# Mutating a nanobody against RecX

Our target is the regulatory protein RecX from Myxococcus xanthus: MDEARGGPDKKKERGPKRPRKVSPTYLENAALHYLKRYAATKSQLQRVLLRRVDRSIKFHGGERGEALAWVEALVAKLVRNGLLNDEAYAQMKAHSLRASGRSTRVIAQKLRLKGVPAEVVAKKVADATHEVSEEDAARIWARKKRLGPFRTQPGTREENRKRDLAALARAGFSFGIAKKVIDSNPA

Our starting nanobody, numbered sequentially like the target, is: QVQLVESGGALVQPGGSLRLSCAASGRISRVYIMRWYRQAPGKEREWVAYINLLNDRALYEDSVKGRFTISRDDARNTVYLQMNSLKPEDTAVYYCAAIKLDGLDDTTYWGQGTQVTVSS

This is the structural model for those sequences.
């Protein structure tokens, strides 16, 4: 019974109780409002627009096929003019995640979940690794989480070695990289 | 109709810096993408950078990442390209372009270009 909602707290979220009837103009405005707030891949925007279509048709009727054609044409236009660009999305996202010390495994997973094509994922993960090596990314992460040599009370390193290795493993780093970083000398 | 005027092109030494400007005027509503391109002698025009005016996110061609920065000034309807660590390979005519949504179509408007020369 997941449902329609009545919000007790006043802020209208996720559309009104009576969705608007879709049109090419409505879908374009919805897409532009979404892109103003979120970086998005082609597949993400398609899903957002299709949810709007489905809600509208359920309430107002209409032909789903016609509305799908409107979504397809709109998305193609946004790709052509550069407002949607999966490679550019992946480039920016991978760079940001890598600068924060994310592993190649986590970066690839996040890009795939966003609908970035596999070949683009592989390329942008490789690019990120050239910018910051896997070992250096693990050091950035370990420093941020105060693991291994970066613990504020250094006398606790041996006591917590297993826990710190597990933390890097949960962050997606291989055992070899985790061991290298956790067992290293403080810089 | 959108009119674009580039400025700031000059002769600079390798390692130097330069800031290009692209001022937009006319019927600029629904212009959501501004781009910089460059064309070196004997080569095809290539994109350099662009900015999404909906959210100020910028994207860069690989050879200029880390050296060039695109930004905007909404009050002046102007987009900038800050070029640092310039190399002789950056020598080109630089063009700005604006992408305007026009109904279900789009239209690209171009400036006339500004020359950047990097040589010792």
């Amino acid at each position: 019974m997941d449902e329609a909602r009545g919000g007790p707290d006043k802020k209208k979220e996720r559309g009104p109780k009576r969705p608007r009837k879709v049109s090419p103009t409505y879908l374009e405005n919805a897409a532009l409002h979404y892109l103003k707030r979120y970086a998005a891949t082609k597949s993400q925007l398609q899903r957002v627009l299709l949810r709007r279509v489905d809600r509208s048709i359920k309430f107002h009727g209409g032909e789903r096929g016609e509305a799908l054609a409107w979504v397809e044409a709109l998305v193609a236009k946004l790709v052509r003019n550069g407002l949607l660009n999966d490679e550019a999305y992946a480039q920016m996202k991978a760079h940001s995640l890598r600068a924060s010390g994310r592993s190649t495994r986590v970066i690839a997973q996040k890009l795939r979940l966003k609908g970035v094509p596999a070949e683009v994922v592989a390329k942008k993960v490789a690019d990120a690794t050239h910018e910051v090596s896997e070992e250096d990314a693990a050091r950035i992460w370990a420093r941020k989480k105060r693991l291994g040599p970066f613990r504020t009370q250094p006398g606790t390193r041996e006591e917590n070695r297993k826990r710190d290795l597990a933390a890097l493993a949960r962050a997606g780093f291989s055992f070899g990289i985790a061991k290298k970083v956790i067992d290293s000398n403080p810089a | 109709q959108v009119q674009l005027v580039e400025s700031g092109g000059a002769l600079v030494q390798p390692g130097g810096s330069l800031r290009l400007s692209c001022a937009a005027s006319g019927r600029i509503s629904r212009v959501y993408i501004m781009r910089w391109y460059r064309q070196a002698p004997g080569k095809e025009r290539e994109w350099v950078a662009y900015i999404n005016l909906l959210n100020d996110r910028a994207l860069y061609e690989d050879s200029v990442k880390g050296r060039f920065t695109i930004s905007r000034d909404d009050a002046r309807n102007t987009v900038y390209l800050q070029m640092n660590s310039l190399k002789p390979e950056d020598t080109a005519v630089y063009y700005c372009a604006a992408i305007k949504l026009d109904g279900l179509d789009d239209t690209t408007y171009w400036g006339q270009g500004t020359q950047v020369t990097v040589s010792s």

All the structures and binding effects we discuss are computed predictions, not measurements.

## L54W

We begin with L54W in CDR2, which is predicted to be neutral. Tryptophan offers a much larger, aromatic surface, but neither this mutant nor the starting nanobody can be placed reliably on RecX, so we have no contacts to compare. The starting design remains our baseline, the best design so far.

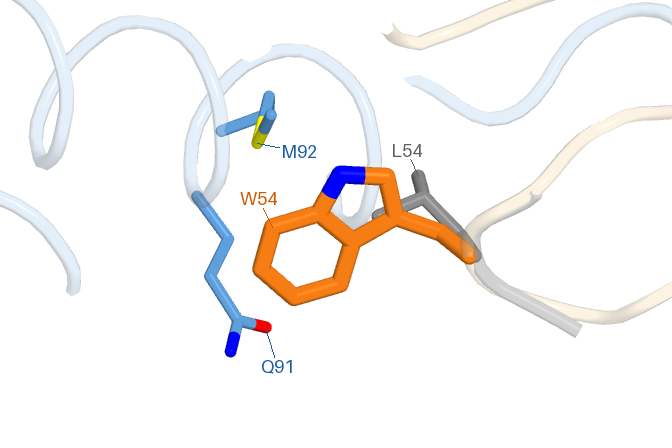
L54W near target Gln91 and Met92, with the old binder overlaid on the new pose, the old side chain gray, the new one orange and target residues blue. Only one of the repeated predictions is pictured each time, with dashes for its possible hydrogen bonds; the discussion ignores those that don't recur across predictions.

## Y50L+G103K+D106Y

Next comes Y50L+G103K+D106Y, and the combination is predicted to be deleterious. It removes an aromatic ring from CDR2 and makes CDR3 more positive. The binding geometry is still uncertain, so contacts cannot explain the decline, and we keep the baseline.

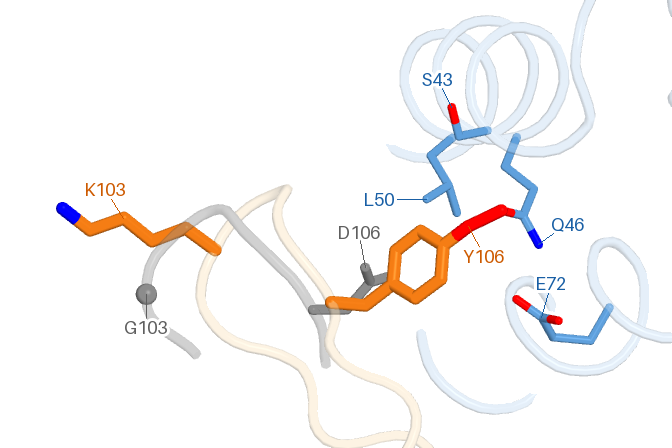
D106Y and G103K, superimposed on the old binder, with target Ser43, Gln46, Leu50 and Glu72.

## I28T+I33V+A58T

I28T+I33V+A58T is predicted to be strongly beneficial. We now have a credible pose, in which Val33 of CDR1 rests against target Leu83. Neither Thr28 in CDR1 nor Thr58 in CDR2 touches RecX consistently. Perhaps the smaller valine fits where isoleucine does not, but the mutations arrive together and we cannot credit any one. All three enter the baseline.

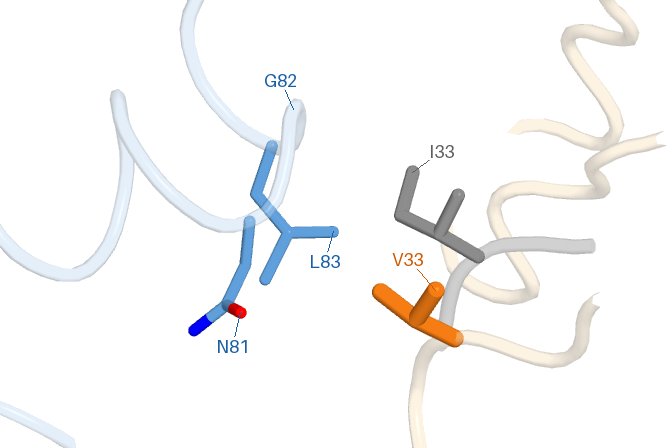
I33V beside target Asn81, Gly82 and Leu83.

## G103K

On this new baseline, G103K is predicted to be harmless but no improvement. Gly103 in CDR3 uses its backbone to hydrogen-bond with target Glu28 and Lys77, and lysine keeps only the Lys77 bond. Backbone bonding needs no particular side chain, which may explain the tolerance. Other contacts come and go, and we retain glycine.

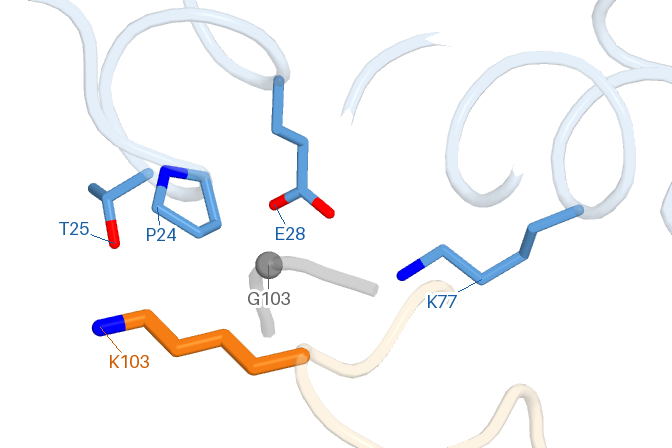
G103K with target Pro24, Thr25, Glu28 and Lys77.

## R30Y+Y50H+L54V

For R30Y+Y50H+L54V, the effect is predicted to be neutral, although the nanobody docks differently. In CDR1, Arg30 gives up a salt bridge to target Glu28 and a hydrogen bond to Asn29, and its replacement lies against target Met92, His95 and Ser96, hydrogen-bonding to the histidine. In CDR2, position 50 moves from target Asn81 and Gly82 to Leu83, and position 54 from target Lys36 and Leu83 to Ala88 and Met92. One arrangement seems to substitute for another, and the baseline stands.

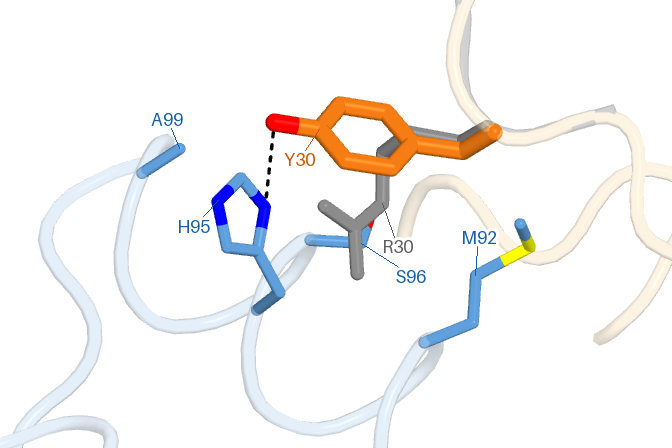
R30Y, with the old binder overlaid, near target Met92, His95, Ser96 and Ala99.

## R30L+N52H+D106S

R30L+N52H+D106S is predicted to be very harmful, and no reliable pose survives. Consider what we remove. Binder Arg30 pairs with target Glu28, while Asp106 in CDR3 pairs with target Arg80 and hydrogen-bonds to Asn81. Asn52 in CDR2 only grazes target Gly82 and Leu83. Losing complementary charges could matter, but so could the bulkier histidine. We discard the set.

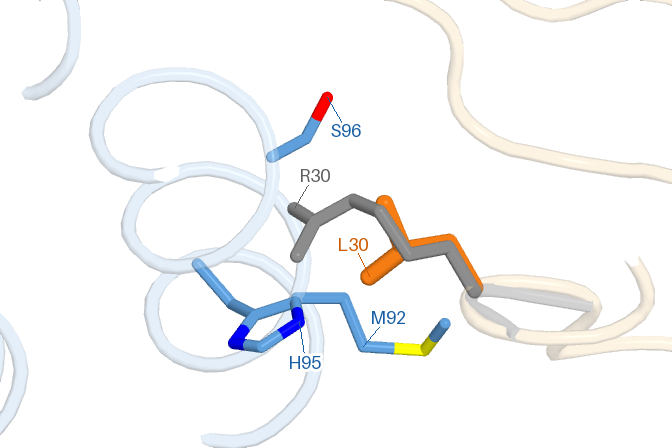
R30L, with the old binder overlaid, near target Met92, His95 and Ser96.

## D105S

The CDR3 mutation D105S is predicted to be neutral. Aspartate and serine both hydrogen-bond to target Lys77 through their backbone, so the carboxylate appears dispensable in this baseline. With nothing to gain, we keep Asp105.

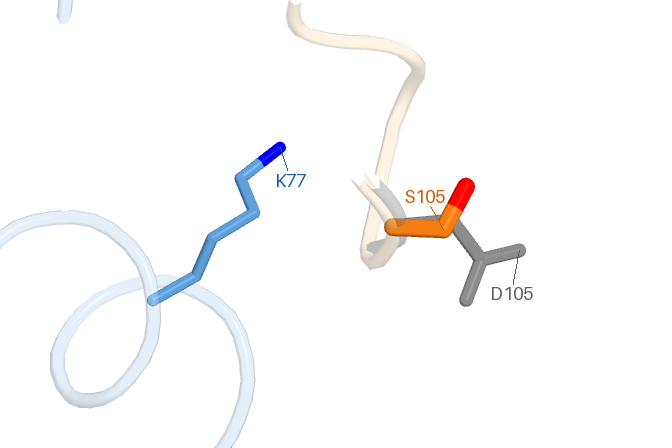
D105S next to target Lys77.

## Y50I

Y50I is predicted to be strongly deleterious. Binder Tyr50 lies against target Gly82 and hydrogen-bonds to the backbone there and at Asn81. Isoleucine, shorter and without a hydroxyl, makes no lasting contact. The pose shifts, and new bonds from binder Arg35 and Asn52 to the target backbone apparently fail to compensate. Tyrosine, which we retain, seems well suited to the backbone a glycine leaves exposed.

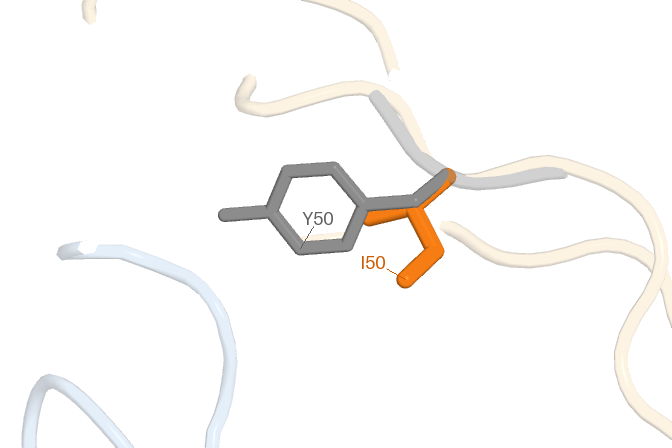
Y50I, with the old binder overlaid and no target residue near enough to draw.

## D106S

Taken alone, D106S is predicted to be very harmful. Binder Asp106 leans on target Lys77, forms a salt bridge with Arg80 and hydrogen-bonds to Asn81, whereas serine merely brushes Lys77 and Asn81. We can infer that it surrenders a hold on this basic helix without supplying a replacement. The baseline is unchanged.

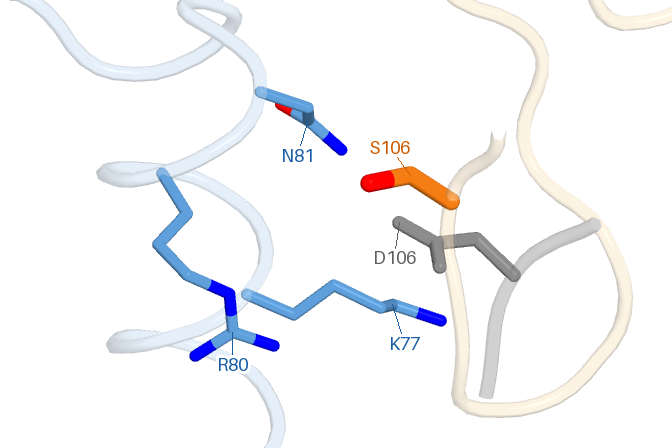
D106S with target Lys77, Arg80 and Asn81.

## R57F

Now take R57F in CDR2, which is predicted to be slightly helpful. Arginine touches target Ala88 and hydrogen-bonds to the Gly82 backbone. Phenylalanine settles among target Ala39, Ala88, Tyr89 and Met92, a hydrophobic patch that suits an aromatic ring. The backbone of binder Thr58 also gains a bond to target Gln91. Binder Arg30, Tyr50 and Gly103 lose some hydrogen bonding, which may be why the gain is small. Phe57 joins the baseline.

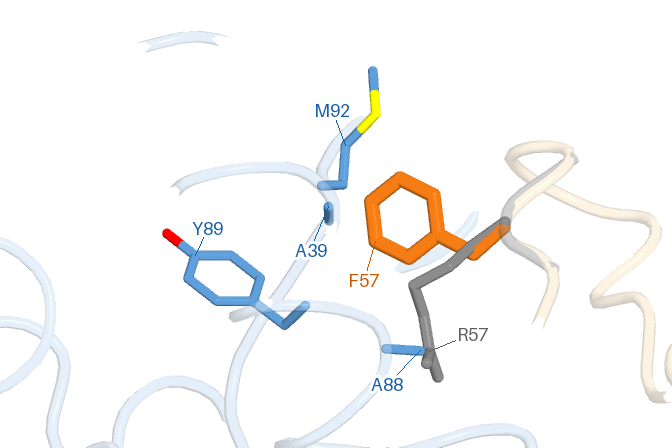
R57F, with the old binder overlaid, among target Ala39, Ala88, Tyr89 and Met92.

## T58A

The reversion T58A is predicted to be deleterious, though with some doubt. Alanine preserves the backbone bond to target Gln91, so the local contact offers no explanation. The losses appear in CDR3, where Leu104 and Asp106 loosen their hold around target Lys77 and Asn81, suggesting an indirect effect. We stay with threonine.

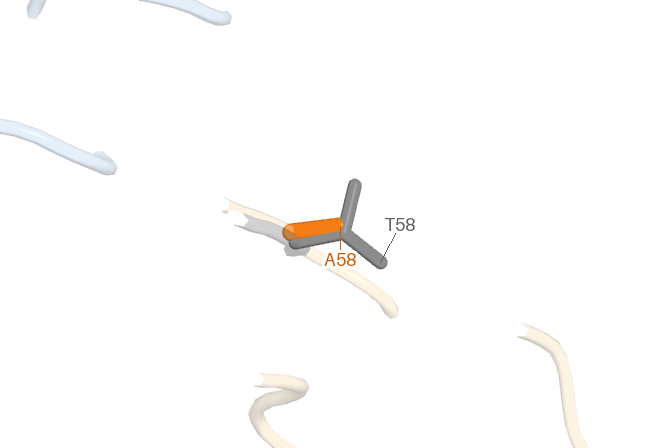
T58A, with no target residue near enough to draw.

## R35D

Although it reverses a charge in CDR1, R35D is predicted to be neutral. Arginine only skims target Arg80, Asn81 and Gly82, and aspartate makes no persistent contact, so there may be little to lose. CDR3 adjusts, with Asp105 reaching target Arg80, but there is no net benefit and we keep Arg35.

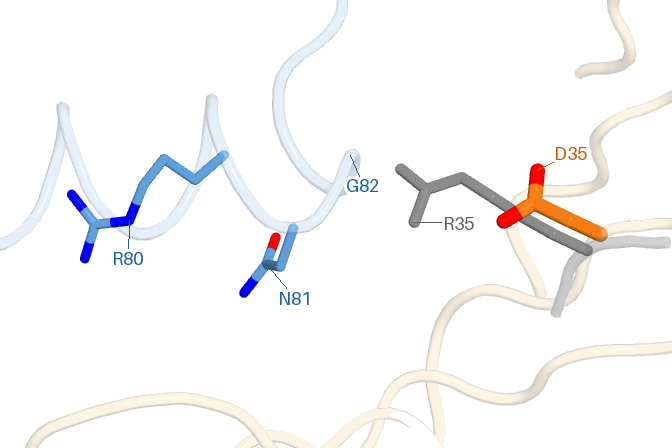
R35D near target Arg80, Asn81 and Gly82.

## N52V

N52V is predicted to be severely harmful. In the current baseline, binder Asn52 hydrogen-bonds to the backbone of target Leu83, and with valine the nanobody has no dependable placement. Valine's branched, nonpolar side chain cannot make that bond, a plausible reason for the loss. Asparagine stays.

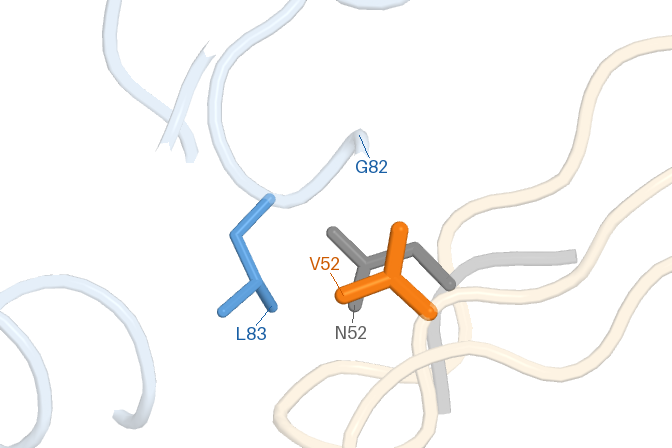
N52V beside target Gly82 and Leu83.

## R30N+F57I+L101F

Together, R30N+F57I+L101F is predicted to be strongly deleterious. Binder Asn30 loses the salt bridge to target Glu28, and Ile57 stays on its patch but misses target Tyr89. In CDR3, Leu101 touches only target Leu32, while phenylalanine also reaches Glu28, Lys77, Leu78 and Leu83. Broader contact there does not rescue the mutant. We cannot apportion blame, and we carry none of these forward.

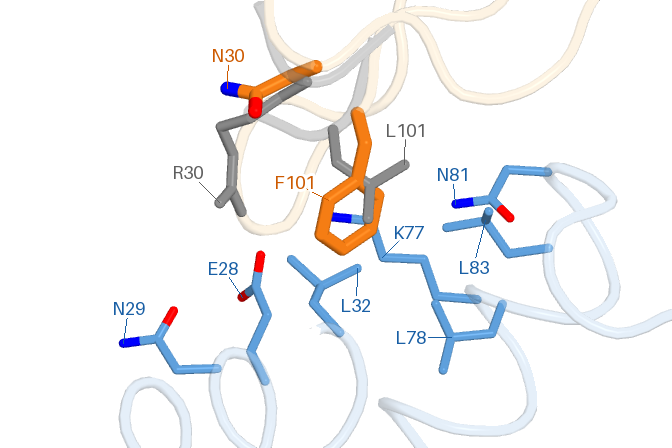
L101F and R30N with target Glu28, Asn29, Leu32, Lys77, Leu78, Asn81 and Leu83.

## D106A

D106A is predicted to be beneficial. Notice that in the Phe57 baseline, binder Asp106 contacts target Lys77 and Asn81 but no longer pairs with Arg80. Alanine simply rests on Asn81. Meanwhile binder Asp105 takes up a salt bridge to target Arg80 and a hydrogen bond to Asn81, and the backbone of binder Asp102 bonds to target Lys77.

Why does alanine help when serine hurts? Serine replaces an aspartate that still holds the salt bridge, whereas alanine may let a neighbor take over a vacant role. Both background and side chain differ, so this remains an inference. Ala106 enters the baseline.

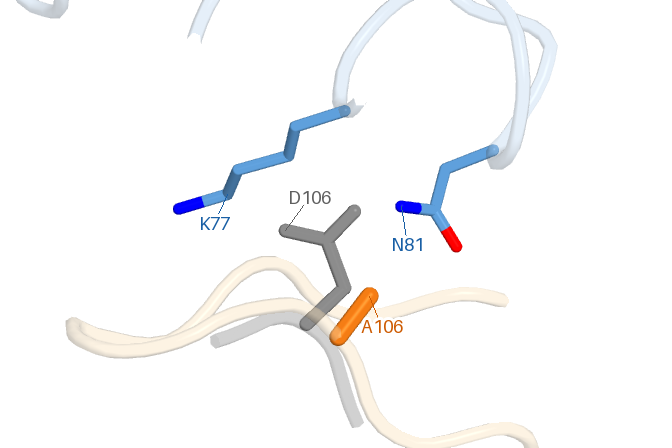
D106A with target Lys77 and Asn81.

## F57R+T58A+L101F

The mutant F57R+T58A+L101F is predicted to be harmful. Binder Arg57 meets the same residues as phenylalanine but brings a charge to a hydrophobic patch. Ala58 keeps its backbone bond to target Gln91, and Phe101 trades target Leu32 for Asn81 while staying on Leu83. Binder Arg30 also loses its salt bridge to target Glu28. Any of the mutations could contribute, and we adopt none.

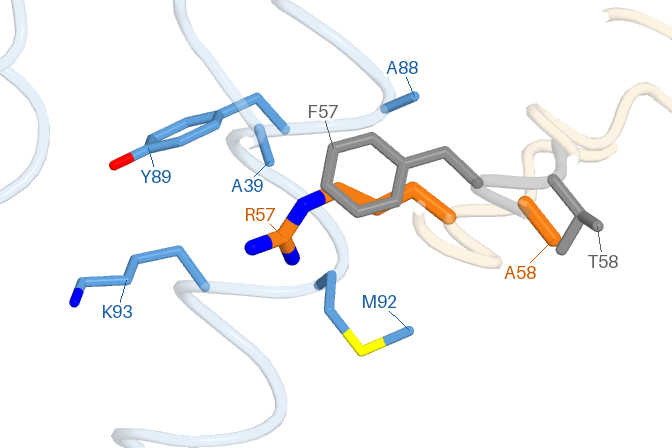
F57R and T58A with target Ala39, Ala88, Tyr89, Met92 and Lys93.

## V33D

V33D is predicted to be highly deleterious. Binder Val33 nestles against target Gly82 and Leu83, and with aspartate there is no longer a trustworthy pose. The likely problem is the cost of burying a carboxylate against a leucine. We keep valine.

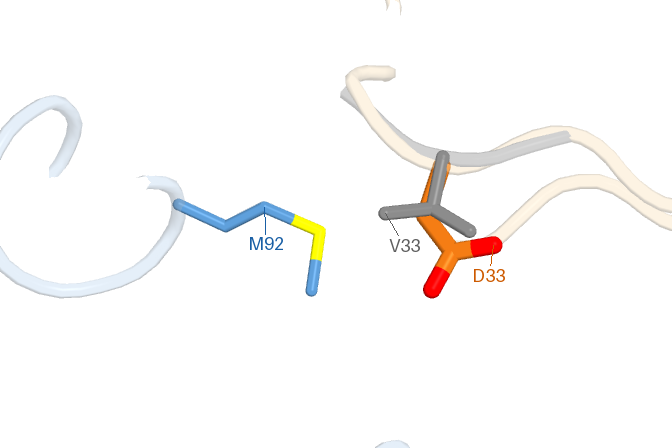
V33D, with the old binder overlaid, near target Met92.

## I28T+I33V+R57F+A58T+D106A

Our best design carries I28T+I33V+R57F+A58T+D106A. It is predicted to be far better than the start, with a confidently modelled interface.

Its sequence is: QVQLVESGGALVQPGGSLRLSCAASGRTSRVYVMRWYRQAPGKEREWVAYINLLNDFTLYEDSVKGRFTISRDDARNTVYLQMNSLKPEDTAVYYCAAIKLDGLDATTYWGQGTQVTVSS

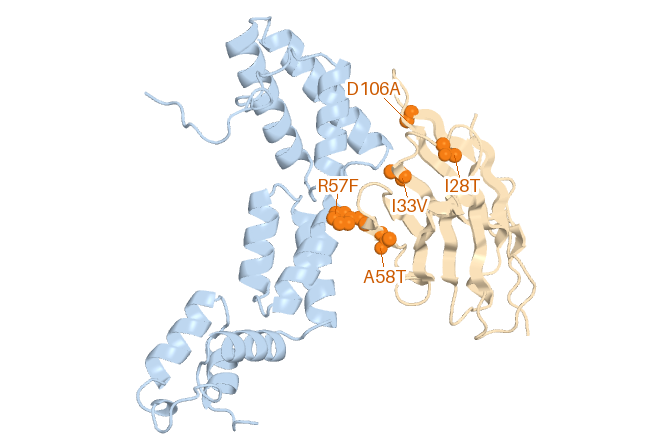
The whole complex, with RecX pale blue, the nanobody pale orange and the side chains that differ from the start as orange spheres.

So what does RecX want from a binder? The predictions favor a close fit around its Gly82 and Leu83 loop: a small hydrophobic residue at binder position 33, with Tyr50 and Asn52 hydrogen-bonding to the target backbone. Binder Tyr32, Leu54 and Leu101 complete the packing around target Leu83. There is a slight preference for aromatic Phe57 on the patch of target Ala39, Ala88, Tyr89 and Met92, and a probable one for Thr58 beside it.

Around that center, the model pairs opposite charges: binder Arg30 with target Glu28, and binder Asp105 with target Arg80, alongside a small, nonpolar Ala106. The CDR3 backbone holds target Lys77. Framework Asp62 and Lys65 pair with target Lys123 and Asp127, though no mutant tests them.

The predictions argue against a charge at binder position 33, and against aliphatic replacements for the hydrogen-bonding side chains at 50 and 52. They also caution against removing the acidic partner of target Arg80 unless another residue can take its place.